User: The target is the DUF86 domain-containing protein from Methanosarcinaceae.

Target sequence: MRSPLLYLSEMLDSSRNIKDFLQGMEKETFLKDEKTRSAVAHQLLILGEASKAIPADIKSRAPNLDWKGMACLLYTSPSPRD

Starting minibinder: DDEEEELYDLIWDILMEGAIPANEERDEEILSRLRALRRSGSSPFGILQGLYILDLGDRARDTSDPAAQRRNRRLLARVLEILRQ

Backbone model:
């Protein structure tokens, strides 16, 4: 069984990876660059999957977050990727 | 396709423009857009909310600019209070 801290770390890493992917780009370029958008979508999938693995006792320490919505977004998203 | 474009537009605004220290007005605009997504039942709401909170948390923990850190800590506390409703 993996440590809950590893799943939290994966979520943070995914968010930071997206920021790294976008550094040095302009917004208009990003919005038209299918390769970068695909890389971002992959990181969002990783983030959502990691959030599913967070134990309930950890989630209860941040009850104000929409943990369920985070986990469900990637497969219920109107995004054409799904 | 308009919903997909809104997703990536908001990802950019959350992660790239929200990193600027003096952006409380922009954070309010981001929060307004997130609330609109929740009201419309748009599926990207949860992941975008998560991204915003993760990024704001990183900004609140960043010690490289103490004034920005204090500002971001206050904003994080306010955002978490709003989410309690």
């Amino acid at each position: 069984m993996r440590s809950p801290l590893l799943y939290l770390s994966e979520m943070l890493d995914s968010s930071r990876n997206i920021k790294d992917f976008l550094q040095g780009m302009e917004k208009e370029t990003f919005l038209k660059d299918e390769k970068t958008r695909s890389a971002v979508a992959h990181q969002l999938l990783i983030l959502g999957e990691a959030s599913k693995a967070i134990p309930a006792d950890i989630k209860s320490r941040a009850p104000n977050l929409d943990w369920k919505g985070m986990a469900c977004l990637l497969y219920t998203s109107p995004s054409p990727r799904d | 396709d308009d919903e997909e474009e809104e997703l990536y537009d908001l990802i950019w605004d959350i992660l790239m423009e929200g990193a600027i220290p003096a952006n409380e007005e922009r954070d309010e605009e981001i929060l307004s857009r997130l609330r609109a997504l929740r009201r419309s039942g748009s599926s990207p709401f949860g992941i975008l909310q998560g991204l915003y909170i993760l990024d704001l948390g990183d900004r609140a923990r960043d010690t490289s600019d103490p004034a920005a850190q204090r500002r971001n800590r206050r904003l994080l506390a306010r955002v978490l209070e709003i989410l309690r409703q």

All structures and outcomes here come from computer prediction, and none has been checked by experiment.

What does Asp13Glu do in the binder's first helix?

Reply: Predicted binding is essentially unchanged. Aspartate and the longer glutamate both form a salt bridge with the target's Lys27, so the charge probably matters more than the reach. The starting design remains the template, the best design so far.

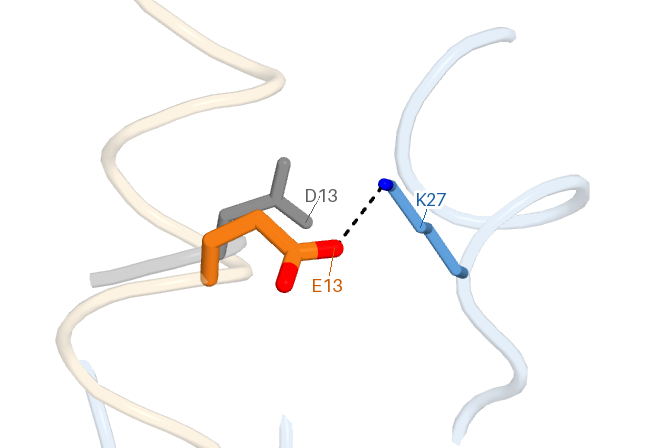
Asp13Glu beside the target's Lys27, with the old side chain in gray, the new one in orange and target residues in blue. Here and below, any dashes link polar atoms that lie close in one sampled model; the text goes by what most predictions agree on, which may be fewer bonds.

User: What about Glu5Lys with Met16Ile, in the same helix?

Reply: Predicted binding is stronger, and both edits enter the template. Lys5 gives up a salt bridge to the target's Arg37 and only grazes Leu31, while Ile16 rests against the target's Leu22, as methionine did. Elsewhere, some contacts disappear, but the binder's Leu7, Ile47 and Leu83 gain the target's Tyr75, Met70 and Leu65, respectively. That hydrophobic packing may outweigh the losses, though neither edit can be credited alone.

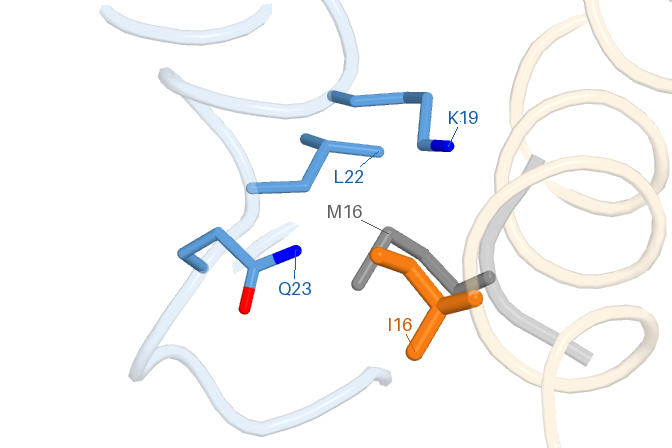
Met16Ile with the target's Lys19, Leu22 and Gln23.

User: How does Leu83Asp fare in the fourth helix?

Reply: It makes no real difference to predicted binding, so Leu83 stays. Leucine lies against the target's Asn64 and Leu65, whereas aspartate only skims that loop, suggesting that this packing contributes little.

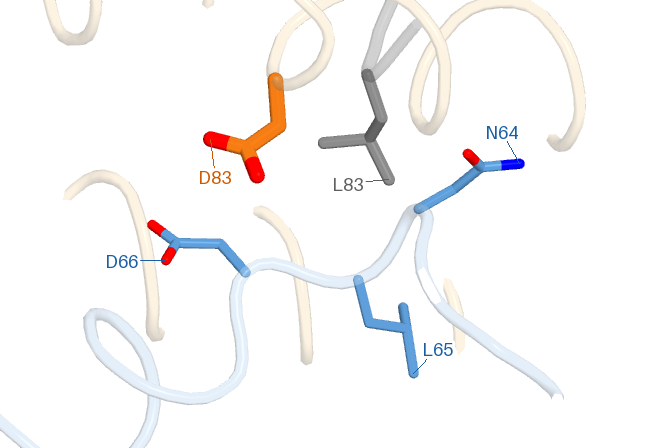
Leu83Asp with the target's Asn64, Leu65 and Asp66.

User: And Tyr8Leu, in the first helix?

Reply: Predicted binding holds about level, and the template keeps tyrosine. The smaller leucine retains the target's Phe30 and Arg37 but loses Val40, while the binder's Glu4 regains a salt bridge to Arg37. An aromatic ring seems optional here.

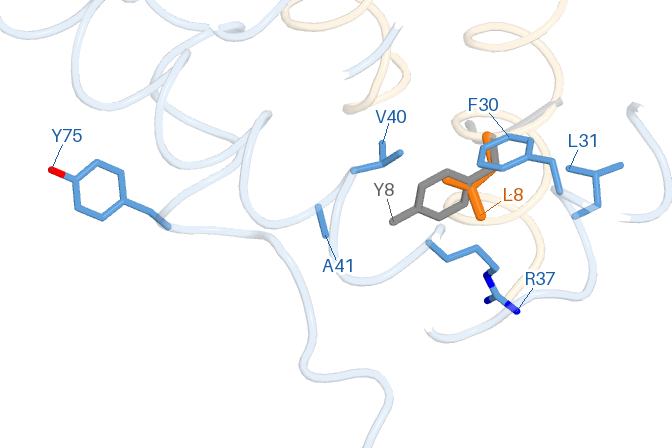
Tyr8Leu amid target residues including Phe30, Arg37 and Val40.

User: What comes of the loop edits Asp1Ser and Ser43Pro?

Reply: They make predicted binding stronger and are carried forward. Position 1 loses a faint contact with the target's Arg81. Ser43 only brushed the target's Leu74, but Pro43 settles against Tyr75, and the binder's Phe45 recovers contact with the target's Asp66. Proline stiffens loops and pairs well with aromatic rings, which could explain the gain, although the trial doesn't separate the edits.

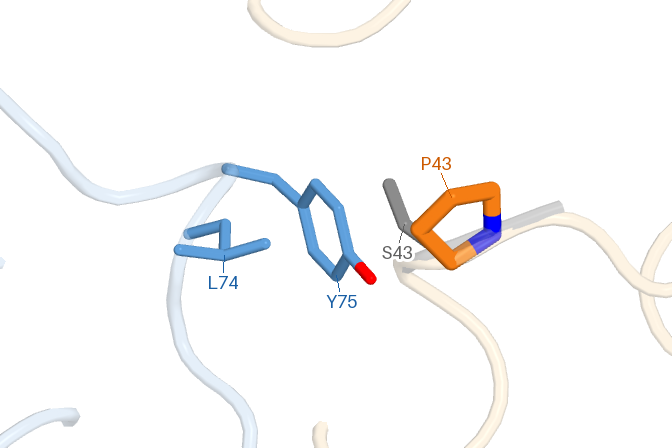
Ser43Pro with the target's Leu74 and Tyr75.

User: What happens with Gly46Lys in the third helix?

Reply: Predicted binding is far weaker, so Gly46 stays. Glycine sits close to the target's Asp66, Gly69 and Met70 while hardly engaging them. Lysine presses against Asp66 and Gly69 without forming a salt bridge, and the binder's Phe45 and Leu54 lose the target's Asp66 and Ser15, respectively. There is probably too little room for a long side chain.

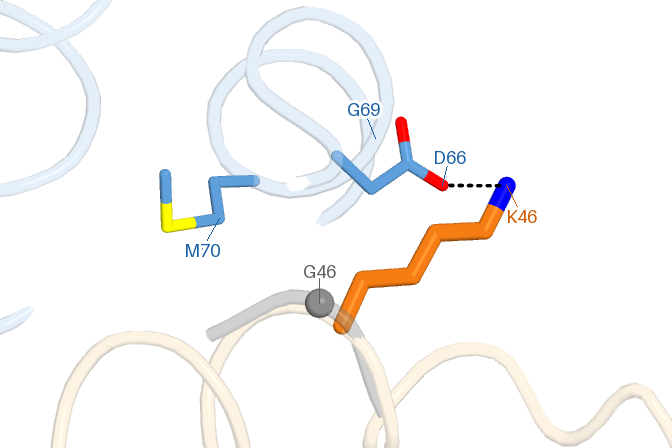
Gly46Lys with the target's Asp66, Gly69 and Met70.

User: How about Ile11Tyr in the first helix with Leu80Ala in the fourth?

Reply: The pair leaves predicted binding much weaker and is dropped. Ile11 lightly touches a hydrophobic patch formed by the target's Ile18, Leu22, Val40 and Leu44, and tyrosine leans on Leu44. Position 80 trades a slight contact with the target's Leu65 for a closer one with Asn64. Tyrosine may crowd the patch, or alanine may loosen the binder's fold, but the contacts don't settle it.

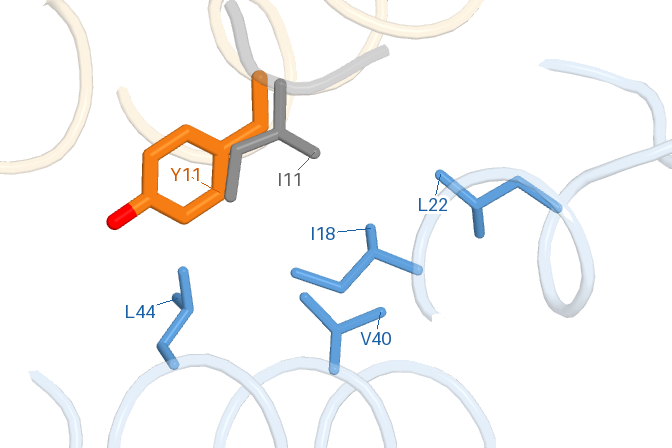
Ile11Tyr with the target's Ile18, Leu22, Val40 and Leu44.

User: What if Tyr8Leu is combined with Pro44Met, at the start of the third helix?

Reply: Predicted binding is weaker, and neither edit is kept. Leu8 loses the target's Val40 and tyrosine's hydrogen bond to the Arg37 backbone. Met44 gives up proline's light touch on the target's Tyr75, and the binder's Ile47 loses the target's Met70. Tyr8Leu was neutral on an earlier template, so methionine or the combination may be responsible.

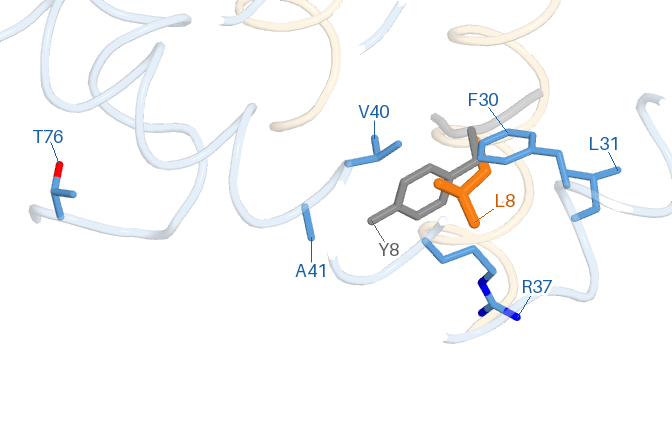
Tyr8Leu near target residues including Phe30, Arg37 and Val40.

User: What do Trp12Asp in the first helix and Pro43Trp in the loop do?

Reply: Predicted binding becomes far weaker, and the template stands. No reliable bound arrangement emerges, so the new contacts are unknown. Trp12 covered the target's Leu22, Met25, Glu26, Lys27 and Phe30, a surface that a small, charged aspartate is unlikely to fill. Tryptophan may also fit poorly where Pro43 met the target's Tyr75, so either edit could be responsible.

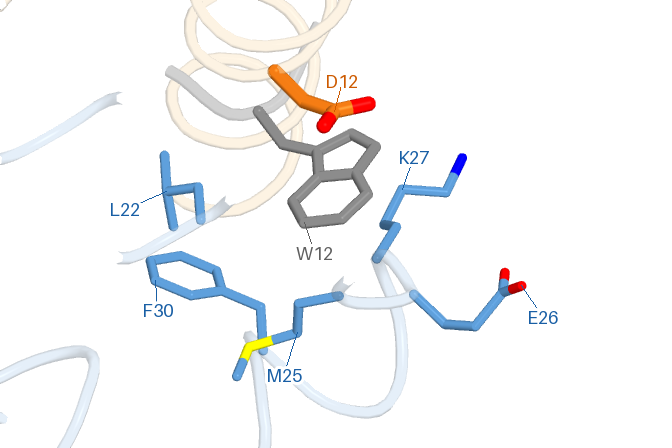
Trp12Asp with the target's Leu22, Met25, Glu26, Lys27 and Phe30.

User: And Trp12Tyr?

Reply: This gives stronger predicted binding, and Tyr12 joins the template. Tyrosine loses the target's Leu22 but still covers Met25, Glu26, Lys27 and Phe30, and adds hydrogen bonds to the backbone of Met25 and Lys27. The site appears to suit an aromatic ring whose hydroxyl can engage exposed backbone. Elsewhere, the binder's Gln49 gains a hydrogen bond to the backbone of the target's Asn64.

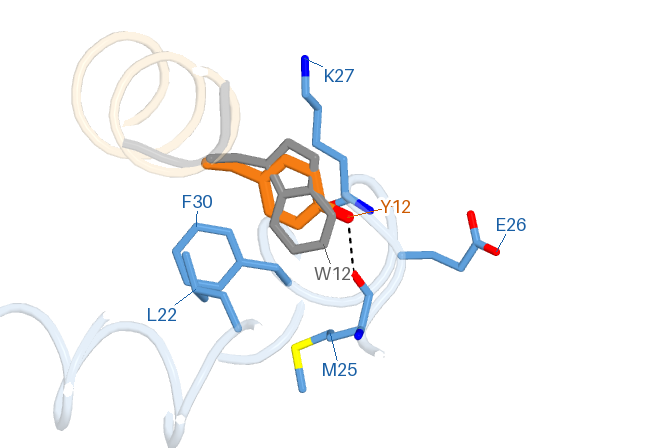
Trp12Tyr with the target's Leu22, Met25, Glu26, Lys27 and Phe30.

User: How does Leu7Phe in the first helix fare alongside Pro44Gln?

Reply: Together they make predicted binding weaker, so both are set aside. Leu7 only grazed the target's Tyr75, whereas phenylalanine sits against Tyr75 and Leu44. Gln44 has no lasting target contact. Meanwhile, the binder's Gln49 loses its hydrogen bonds to the backbone of the target's Asn64 and Asp66, which may cost more than the new packing brings.

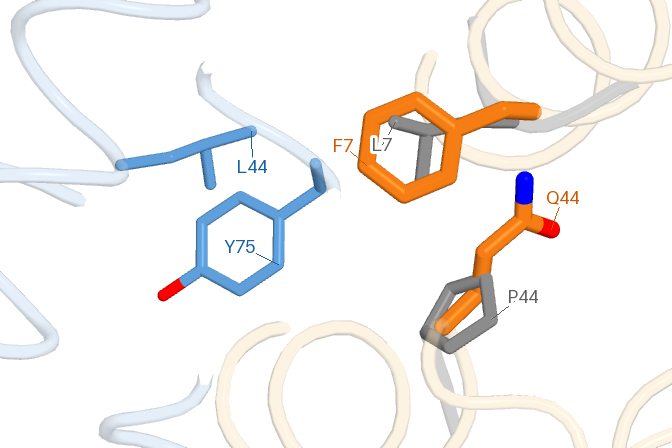
Leu7Phe and Pro44Gln with the target's Leu44 and Tyr75.

User: What about Pro44Gln alone?

Reply: Predicted binding stays about the same, and the template keeps proline. Only the faint contact with the target's Tyr75 goes. This implicates Leu7Phe in the previous loss, alone or in combination, perhaps because its ring nudges the binder out of position.

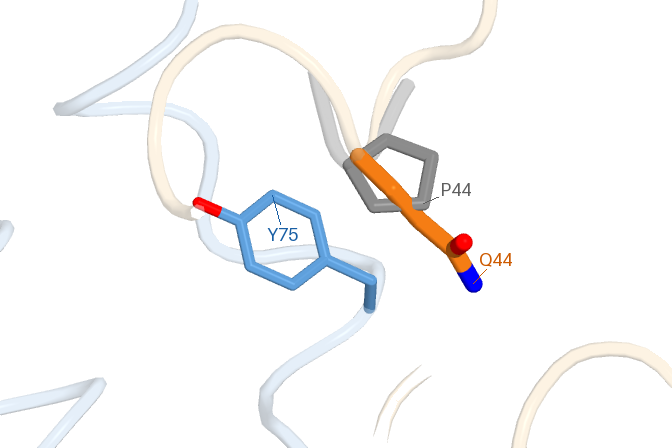
Pro44Gln beside the target's Tyr75.

User: What follows from Ser1Thr with Ala19Gly in the first helix?

Reply: Predicted binding turns out far weaker, and neither is adopted. Ser1 and Ala19 lose marginal contacts with the target's Asp82 and Lys19, respectively. The binder's Asp55 also stops resting against Lys19, and its Arg26 approaches the target's like-charged Lys27. Glycine tends to destabilize helices, making it a plausible cause, but its effect isn't isolated.

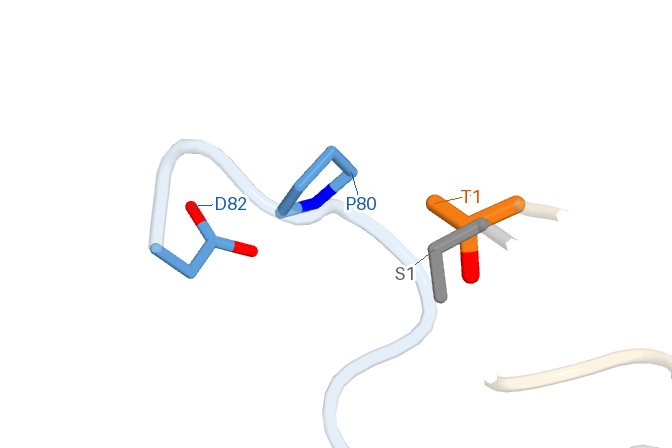
Ser1Thr with the target's Pro80 and Asp82.

User: How do Ile47Val in the third helix and Leu83Ile in the fourth fare?

Reply: The result is weaker predicted binding, so the template is unchanged. Ile47 reaches the target's Leu44, Leu47 and Met70, but the shorter valine keeps only Leu44. Ile83 retains the target's Asp66 while losing Asn64 and Leu65, as does the binder's Gln49 with those same two residues. Since position 83 tolerated aspartate earlier, an underfilled hydrophobic site at 47 is the likelier cause, though unproven.

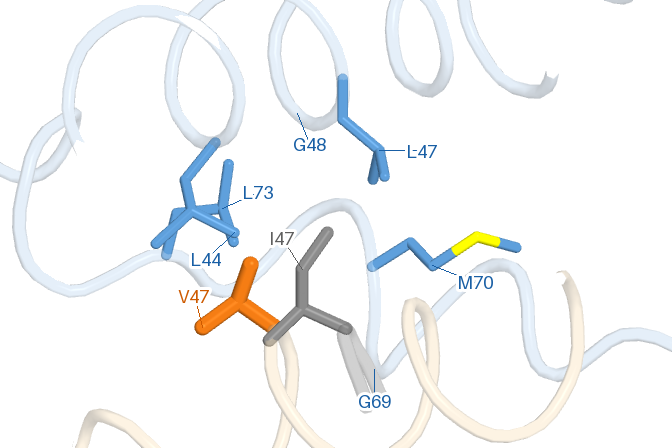
Ile47Val amid target residues including Leu44, Leu47 and Met70.

User: What does Leu54Glu do in the third helix?

Reply: Predicted binding is weaker, and leucine stays. Leu54 nestles among the target's Met11, Leu12, Ser15 and Leu47. Glutamate keeps Met11 and Ser15 but loses both leucines, and its charge probably suits this largely nonpolar site poorly.

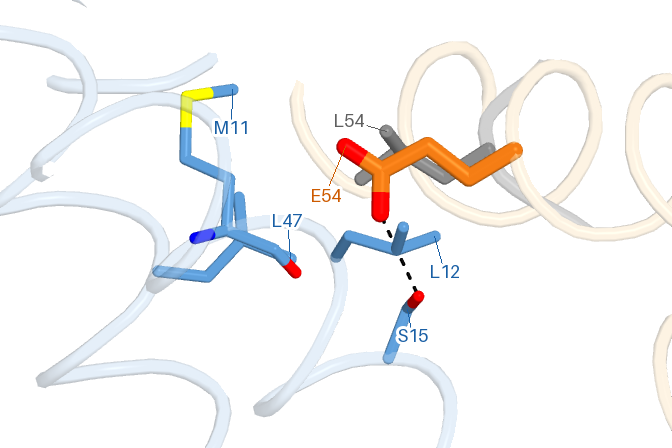
Leu54Glu with the target's Met11, Leu12, Ser15 and Leu47.

User: And Leu54Val?

Reply: Valine makes predicted binding weaker and is not kept. It holds the target's Met11 and Leu12 but falls short of Ser15 and Leu47. Both replacements lose the target's Leu47, suggesting that the site needs leucine's reach as well as its hydrophobicity.

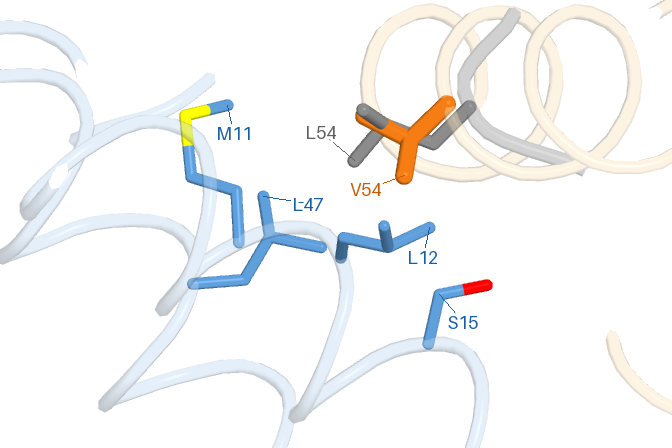
Leu54Val with the target's Met11, Leu12, Ser15 and Leu47.

User: Which design is best overall?

Reply: It is the template carrying Asp1Ser, Glu5Lys, Trp12Tyr, Met16Ile and Ser43Pro. Its predicted binding is far stronger than the starting design's, and its interface is modelled with confidence.

Final sequence: SDEEKELYDLIYDILIEGAIPANEERDEEILSRLRALRRSGSPPFGILQGLYILDLGDRARDTSDPAAQRRNRRLLARVLEILRQ

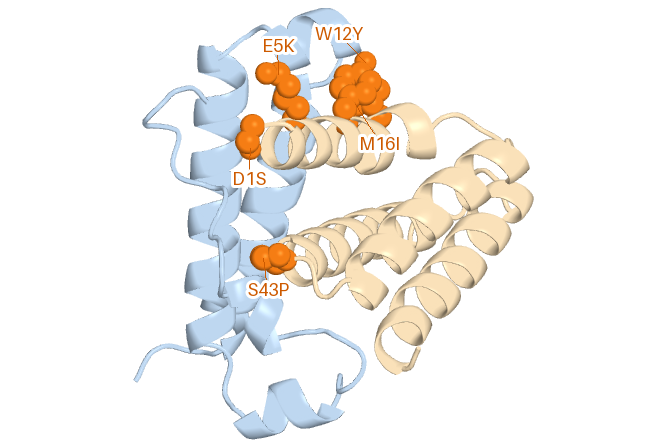
The final complex, with the target in pale blue, the binder in pale orange and side chains that differ from the start as orange spheres.

User: What does this target want from a binder?

Reply: The predictions favor an interface carried mainly by the binder's first and third helices. In the first, position 12 does best with tyrosine, which covers the target's Phe30 and hydrogen-bonds to nearby backbone. Tyr8, Leu15 and Ile16 supply surrounding packing, while Asp9 and an acidic residue at 13 pair with the target's Lys27.

In the third helix, the predictions favor leucine at 54 and probably isoleucine at 47, both reaching the target's Leu47, with glycine at the tight position 46. Gln49 hydrogen-bonds to the backbone of the target's Asn64 and Asp66, and Asp55 and Asp58 pair with the target's Lys19 and Arg16, though these three binder positions were never varied. Proline at 43, against the target's Leu74 in the final design, may also help.

The predictions disfavor a long side chain at 46, a charged or shorter one at 54, and probably phenylalanine at 7. Tyrosine at 11, aspartate at 12, glycine at 19, tryptophan at 43 and alanine at 80 also warrant caution, though each appears only in a pair with much weaker predicted binding.